Designing a nanobody against a 4,5-dioxygenase

The target is a 4,5-dioxygenase from Lentisphaera, possibly a single domain of it: MNSSPRPINNYESYHAHVYFNDSTESLAQQIYTSIDKEFNFDLGRIHLKPVGPHTQWMFQVAFTANDFETFINWLESNRQDLSILIHPLSGDNYQDHSEHAQWLGQKLELDLKIFEH

The starting nanobody, numbered sequentially along its chain: QVQLVESGGALVQPGGSLRLSCAASGFILAEFNLRWYRQAPGKEREWVAGMFPGLPFTSYEDSVKGRFTISRDDARNTVYLQMNSLKPEDTAVYYCNVRRGRNYWGQGTQVTVSS

This is the structural model for those sequences.
Amino acid sequence: MNSSPRPINNYESYHAHVYFNDSTESLAQQIYTSIDKEFNFDLGRIHLKPVGPHTQWMFQVAFTANDFETFINWLESNRQDLSILIHPLSGDNYQDHSEHAQWLGQKLELDLKIFEH
Amino acid sequence: QVQLVESGGALVQPGGSLRLSCAASGFILAEFNLRWYRQAPGKEREWVAGMFPGLPFTSYEDSVKGRFTISRDDARNTVYLQMNSLKPEDTAVYYCNVRRGRNYWGQGTQVTVSS
């Protein structure tokens, strides 16, 4: 399987995580700035190390169902080869990062142990 | 309570310079994305520049790149917009903005570039 299925809008609130590394940092900064300019979303800071369940460098974007289709189309047009996790805020972090996780580009492994006791 | 206050707007000649200030209270400015916007009469508010936490990076709208510089003084919890080589099309009310679940705006400061 060379590409992920298009994400489906079944929840009210979402996070997108845009993954990158040291060779794609400039592209990630361009995407970050463009999102900040073109959308009215809450952006997290850019992380230059793995944090939480994320096994690569990333930044987070919070958005809602009303913006889902527009933002997903924009992300697909702008991400180039970057992987992007789209997950809902359902109240269950483990499921949000596993069963409910959706992807643009190559699916990456997440460290789900932080959601276990 | 979150508050943003812009100042420094004035009437200047084309080619002149101004420095705008945005003083923040109720939060630590360095922790959040800060943006400058402007709105000319009869036009929609447009993004001008942004300063983002983490990497020391800033970004500018193409029409102001090389002329405007954004900077921050953490001790005063204040961000600045240095505007050089001003043109009549830079005439607008300038706003600073922070987003924390919702947008917070200052009241704006008027910049007028006219001979």

All structures and binding outcomes here are predicted by computation; none is measured.

1. Q: What do F52Y and P53V do in the binder's CDR2? A: The modelled interaction gets stronger. Tyr52 lies against the target's Tyr32, Thr33 and Asp36, as phenylalanine did, and Val53 takes over proline's contact with target Arg45. Neighbouring binder residues shift, and freeing the backbone from proline may help, but the contacts offer no clear explanation. This design becomes the parent sequence.

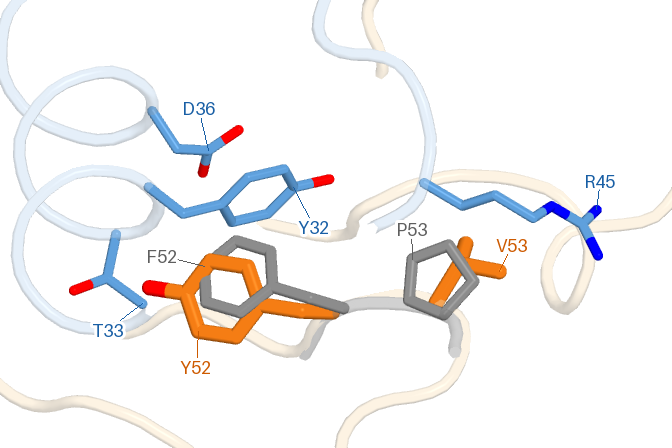
F52Y and P53V beside target Tyr32, Thr33, Asp36 and Arg45, with old side chains gray, new ones orange and target residues blue. These views use one predicted model apiece and draw its polar contacts as dashes; the text goes by what most predictions agree on, which may be fewer bonds.

2. Q: What happens with R35F in CDR1 and V53M in CDR2? A: The modelled interaction gets much weaker, and no reliable pose emerges. In the parent, binder Arg35 forms a salt bridge with target Asp36, which uncharged phenylalanine cannot do. That is a plausible cause, though methionine may also fit poorly by target Arg45. Neither mutation is kept.

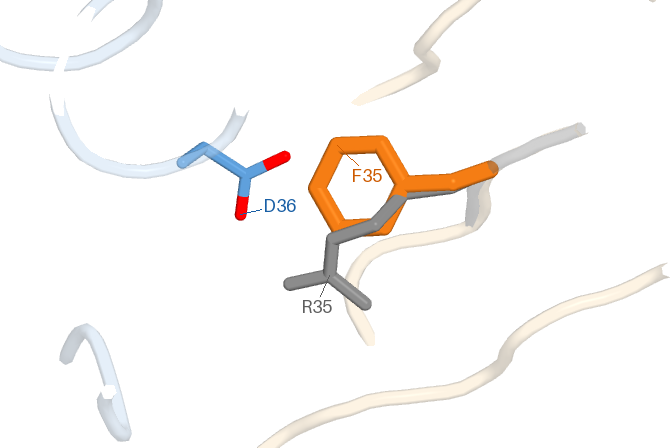
R35F near target Asp36, with the variant laid onto the parent's pose.

3. Q: How does the binder take N33L in CDR1 with N103Q in CDR3? A: The predicted interaction is far weaker, with the binder's placement uncertain. Its Asn33 was hydrogen-bonding to target Tyr32 and Asp36, and a leucine side chain has no polar group to offer them. Glutamine also lengthens binder residue 103, which rested on target Asn40. The parent stands.

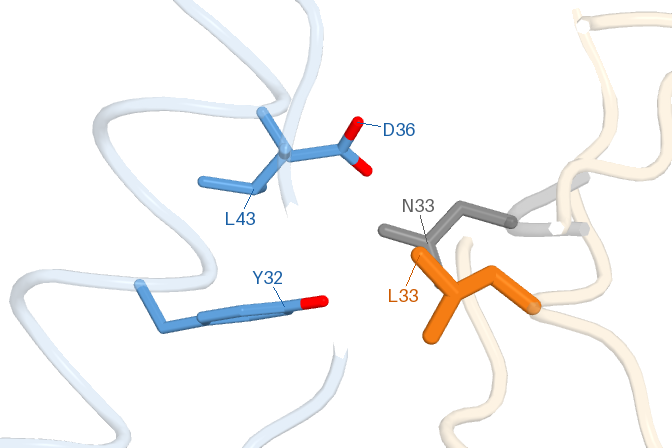
N33L with target Tyr32, Asp36 and Leu43.

4. Q: Suppose CDR2 receives Y52F and L55M? A: This weakens the modelled interaction. Binder Phe52 touches the same target residues as the tyrosine, while Met55 keeps leucine's contact with target Ile46 but loses Tyr32. Either that lost packing or the missing hydroxyl could be responsible, and both mutations are dropped.

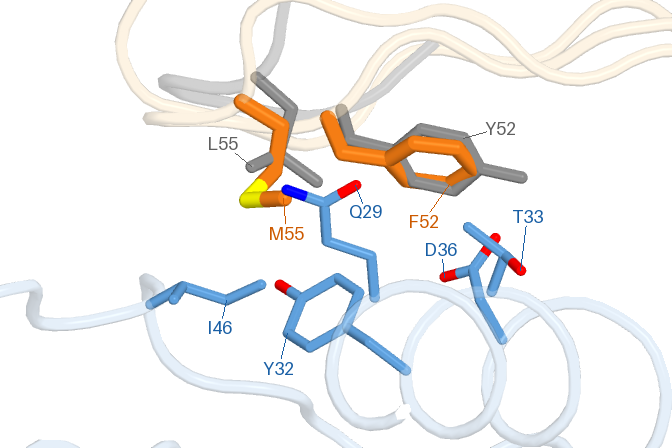
Y52F and L55M among target Gln29, Tyr32, Thr33, Asp36 and Ile46.

5. Q: What comes of N33A and R35K, both in CDR1? A: A much weaker modelled interaction, with no dependable pose. Alanine removes the binder's amide that bonded to target Tyr32 and Asp36. Lysine preserves the positive charge facing Asp36, but lacks arginine's reach and its flat, forked tip. Charge alone evidently does not sustain this pair of changes, so the parent remains.

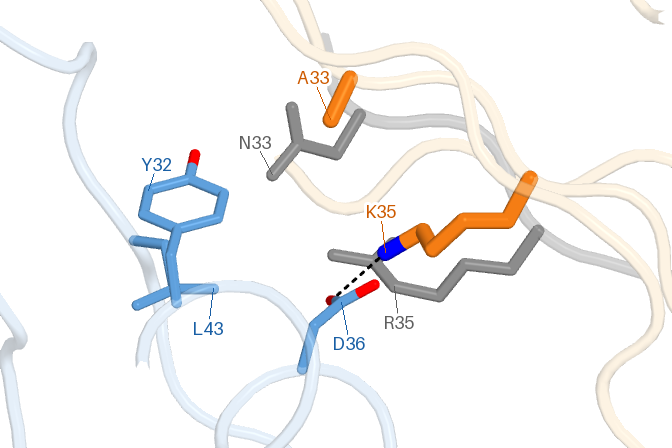
R35K and N33A near target Tyr32, Asp36 and Leu43.

6. Q: And if the binder carries R35L with Y52E? A: The modelled interaction weakens sharply, leaving no credible pose. Leucine cannot form the salt bridge to target Asp36, and glutamate replaces a ring resting on the target's helix with a negative charge near that same aspartate. Lost attraction and new repulsion may compound each other. The design is set aside.

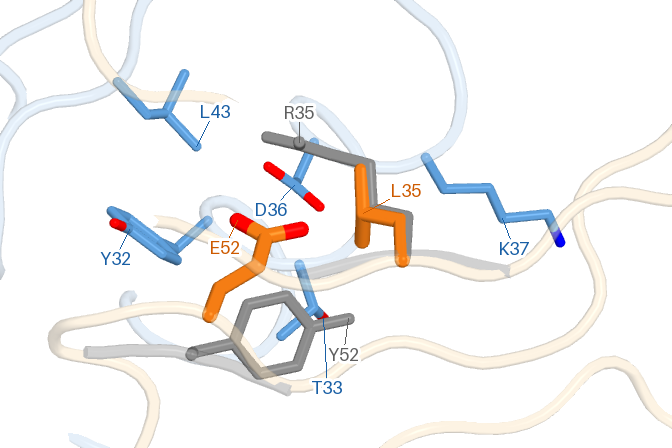
Y52E and R35L, laid onto the parent's pose, with target Tyr32, Thr33, Asp36, Lys37 and Leu43.

7. Q: Where do L55S and F57W in CDR2 lead? A: To a stronger modelled interaction. Binder Phe57 touched target Gln29 and Thr33; Trp57 spreads across Phe20, Glu25, Ala28, Gln29, Tyr32 and Ile46 and hydrogen-bonds to Glu25. The indole seems to suit a greasy patch with an acidic edge, and Ser55, still on target Ile46 but off Tyr32, may leave it room. Binder Trp47 and Tyr52 also gain hydrogen bonds to target Asp36. Both mutations enter the parent sequence.

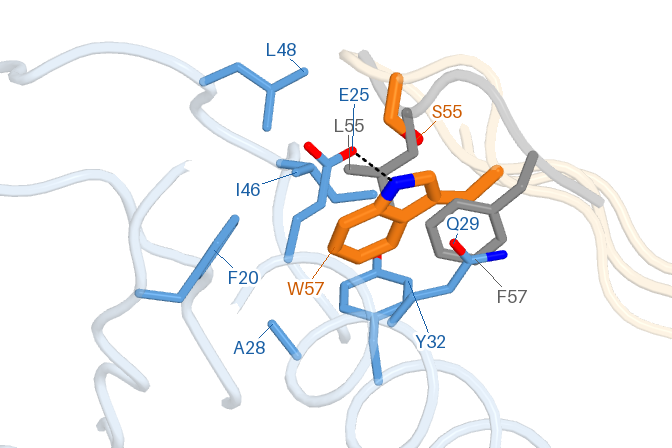
F57W and L55S with target Phe20, Glu25, Tyr32 and Ile46, the earlier binder laid onto the new pose.

8. Q: What is the effect of G54Y with W57F in CDR2? A: The modelled interaction gets far weaker. Binder Tyr54 rests on target Ile46 and Leu48, which glycine only grazed, but Phe57 retains just Gln29 and Ile46 and loses the bond to Glu25. The backbone hydrogen bond between binder Val53 and target Ile46 also goes, suggesting a displaced loop. The parent is unchanged.

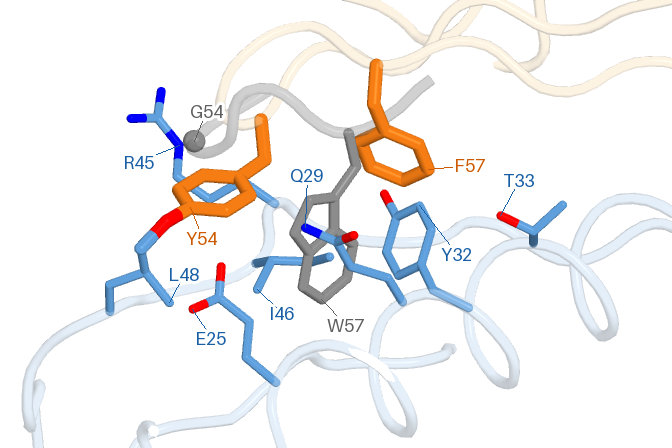
W57F and G54Y amid target Glu25, Gln29, Tyr32, Ile46 and Leu48.

9. Q: How about S55H and W57L in the same loop? A: The modelled interaction stays about level. Binder His55 still meets target Ile46, while Leu57 reaches only Gln29 and Thr33. In CDR3, Arg99 moves its salt bridge from target Asp36 to Asp42 and gains contacts with Asn40 and Phe41, perhaps compensating. Tryptophan thus appears replaceable in some settings, but the parent keeps its place.

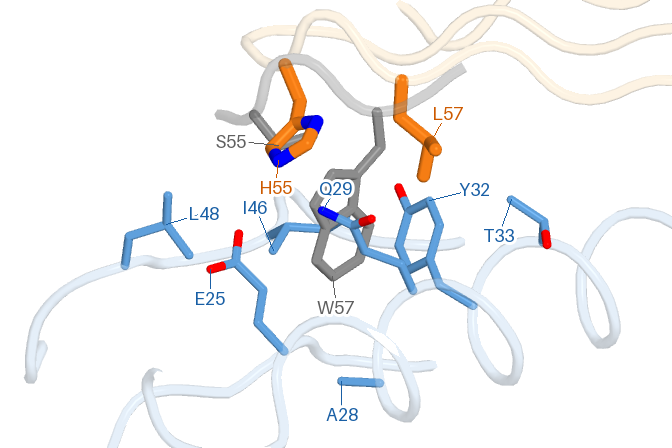
W57L and S55H near target Glu25, Gln29, Thr33 and Ile46.

10. Q: What follows from I28A in CDR1 and T58I in CDR2? A: The modelled interaction strengthens. Binder residue 28 has no lasting target contact before or after. Ile58 makes a backbone hydrogen bond to target Gln29, which threonine scarcely touched; binder Ser59 also bonds to Gln29, and Trp57 reaches target Phe59. Since residue 58 binds through its backbone, any benefit probably comes from positioning the chain. This is the new parent sequence.

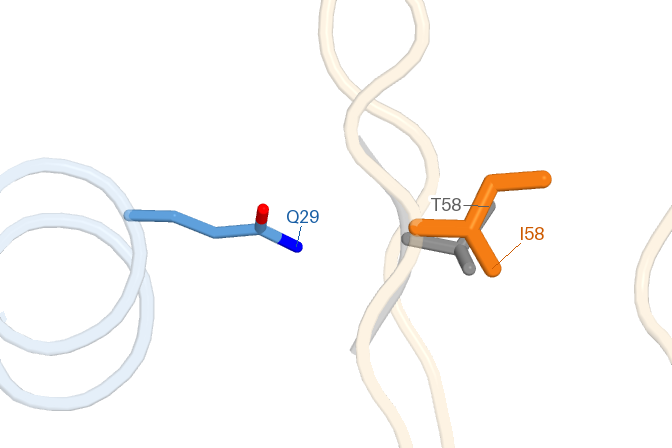
T58I beside target Gln29.

11. Q: How do N33Y and I58L fare? A: The modelled interaction gets much weaker, and the binder finds no convincing pose. Tyrosine may be too bulky where binder Asn33 hydrogen-bonded to target Tyr32. Leucine branches farther from the backbone than isoleucine, which might disturb the segment facing target Gln29. Neither is carried forward.

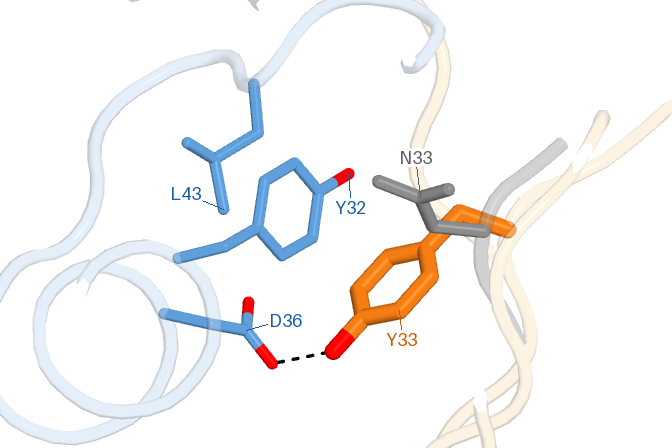
N33Y with target Tyr32, Asp36 and Leu43.

12. Q: What does R35T do together with Y52W? A: The pair makes the modelled interaction weaker. Binder Thr35 hardly reaches target Asp36, so the salt bridge is gone. Trp52 adds packing on target Thr33 and Ile46, but hydrogen-bonds to Thr33 in place of Asp36. The wider contact apparently cannot make up for neglecting the aspartate, and the parent stays.

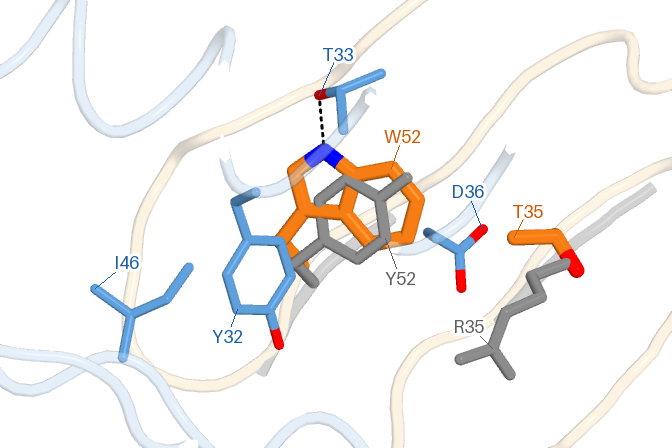
Y52W and R35T against target Tyr32, Thr33, Asp36 and Ile46.

13. Q: What if CDR2 takes G54S and I58M? A: The predicted interaction weakens greatly. Binder Ser54 gains hydrogen bonds to target Arg45 and the Ile46 backbone, and Met58 keeps the bond to Gln29. However, binder Val53 loses its backbone pairing with target Ile46, and Ser59 its bond to Gln29. New bonds may come at the cost of a loop shape that glycine permits. Both mutations are discarded.

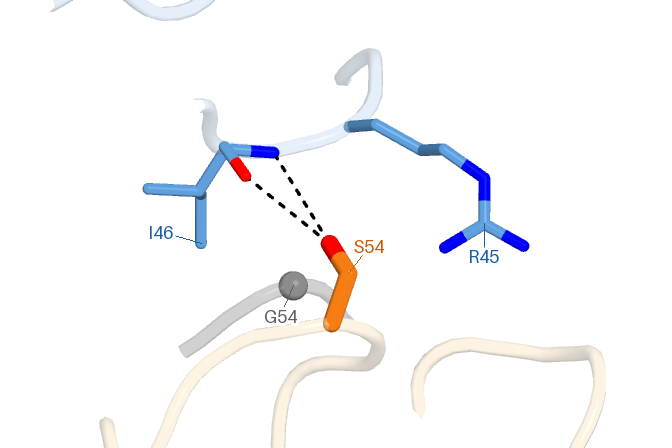
G54S next to target Arg45 and Ile46.

14. Q: What results from R35N in CDR1 with S59L in CDR2? A: The modelled interaction is far weaker. Binder Asn35 only brushes target Asp36, and Leu59 touches target Gln29 and Thr33 without serine's hydrogen bonds. Binder Trp47 and Tyr52 also lose their bonds to Asp36, although Asn33 gains one. The helix face seems to need these polar partners, and the parent is retained.

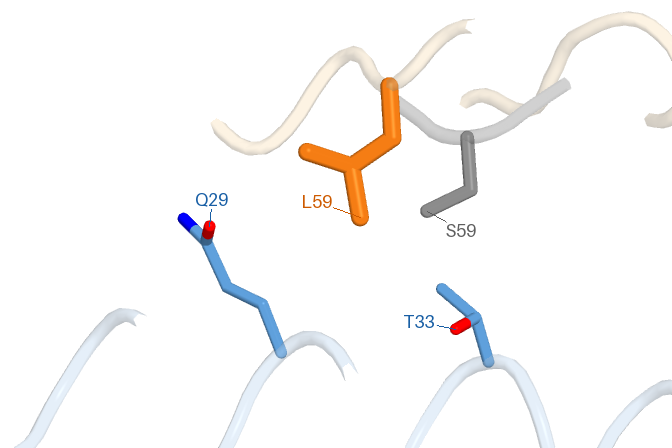
S59L by target Gln29 and Thr33.

15. Q: How does CDR2 respond to V53I and G54L? A: The modelled interaction gets weaker. Binder Leu54 now contacts target Arg45, while Ile53 loses both valine's packing there and its backbone bond to Ile46. As with the other replacements of Gly54, that backbone pairing disappears, which suggests the loop has little room for a side chain there. The parent carries on.

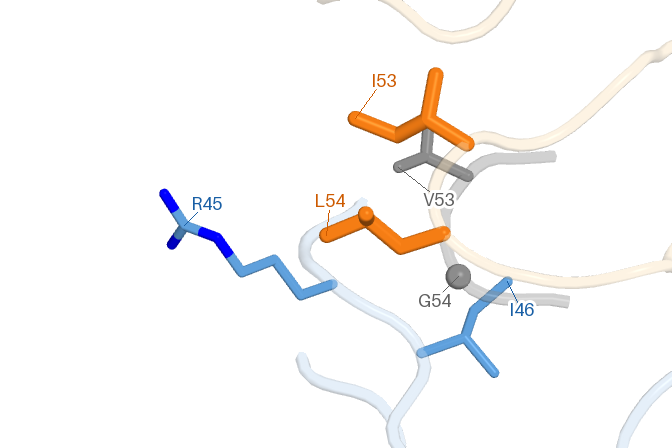
G54L and V53I near target Arg45 and Ile46.

16. Q: What about I58T with S59N in CDR2? A: A weaker modelled interaction results. Binder Thr58 keeps the backbone bond to target Gln29, so that bond does not require isoleucine, and Asn59 bonds to Gln29 and Thr33 as serine did. The local contacts do not explain the decline; farther off, binder Trp57 leaves target Phe59 and binder Arg99 leaves Asp42. Neither mutation stays.

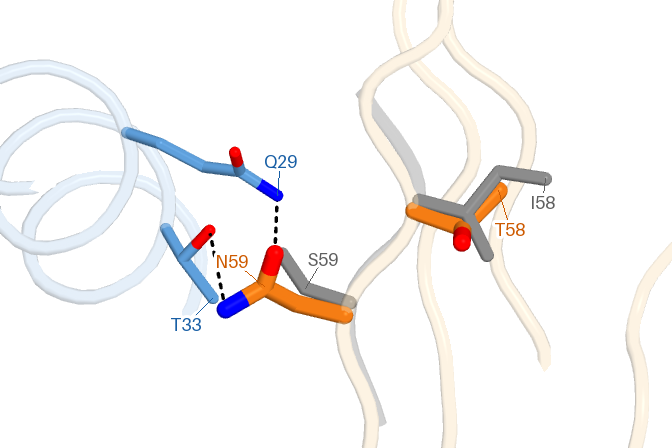
S59N and I58T with target Gln29 and Thr33.

17. Q: What do N33Q in CDR1 and G101R in CDR3 bring? A: The modelled interaction is essentially unchanged. Binder Gln33 preserves the hydrogen bond to target Tyr32 and adds one to the Gly44 backbone, consistent with an amide suiting this spot. Arg101 bonds through its backbone to target Asp42, which glycine only skimmed. With no clear gain, the parent is kept.

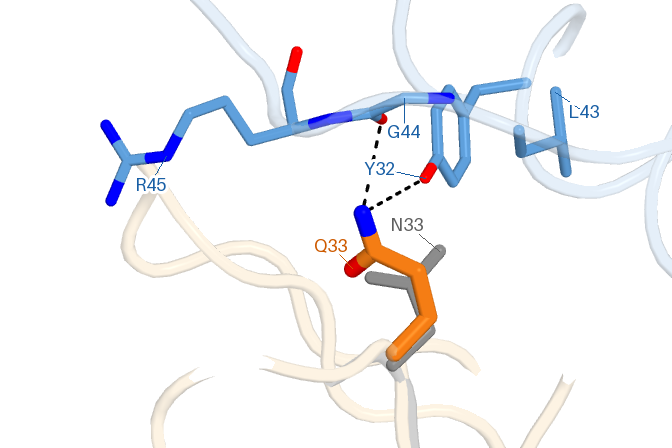
N33Q among target Tyr32, Leu43, Gly44 and Arg45.

The best overall is design 10, which carries I28A, F52Y, P53V, L55S, F57W and T58I. Its modelled interaction is far stronger than the starting nanobody's, and its interface is predicted with confidence.

Its sequence: QVQLVESGGALVQPGGSLRLSCAASGFALAEFNLRWYRQAPGKEREWVAGMYVGSPWISYEDSVKGRFTISRDDARNTVYLQMNSLKPEDTAVYYCNVRRGRNYWGQGTQVTVSS

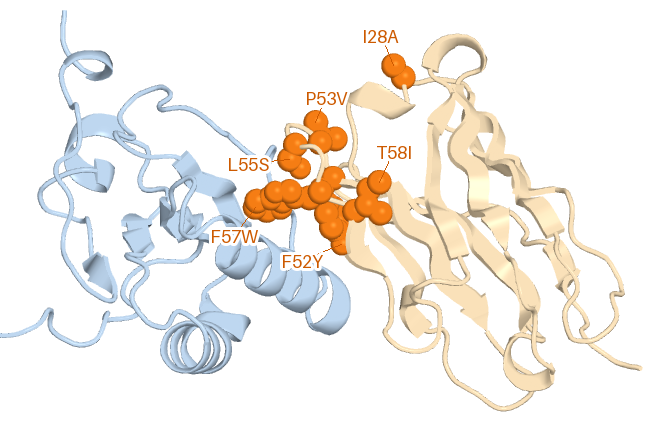
The whole final complex, target pale blue and binder pale orange, with side chains that differ from the start as orange spheres.

What does this target want from a binder? Mutations came in pairs, so each preference is an inference. Around target Asp36 and Tyr32, the predictions favor arginine at binder position 35, an amide at 33 and tyrosine at 52, supported by framework Trp47. They favor tryptophan at 57, beside a small Ser55, to cover the patch around target Phe20, Tyr32 and Ile46, although leucine with His55 performs comparably. Binder Val53 and Gly54 suit backbone pairing with target Ile46, and Ile58 and Ser59 suit the stretch facing target Gln29 and Thr33. At the edges, binder Glu61 pairs with target Lys37, and Arg99 and Asn103 hold the target loop at Asn40; the first two were never varied.

The predictions argue against replacing binder Arg35 or Gly54, putting alanine, leucine or tyrosine at 33, placing an acid at 52, or enlarging 53 or 59. They also disfavor added contacts that displace the bonds to target Asp36 or the Ile46 backbone.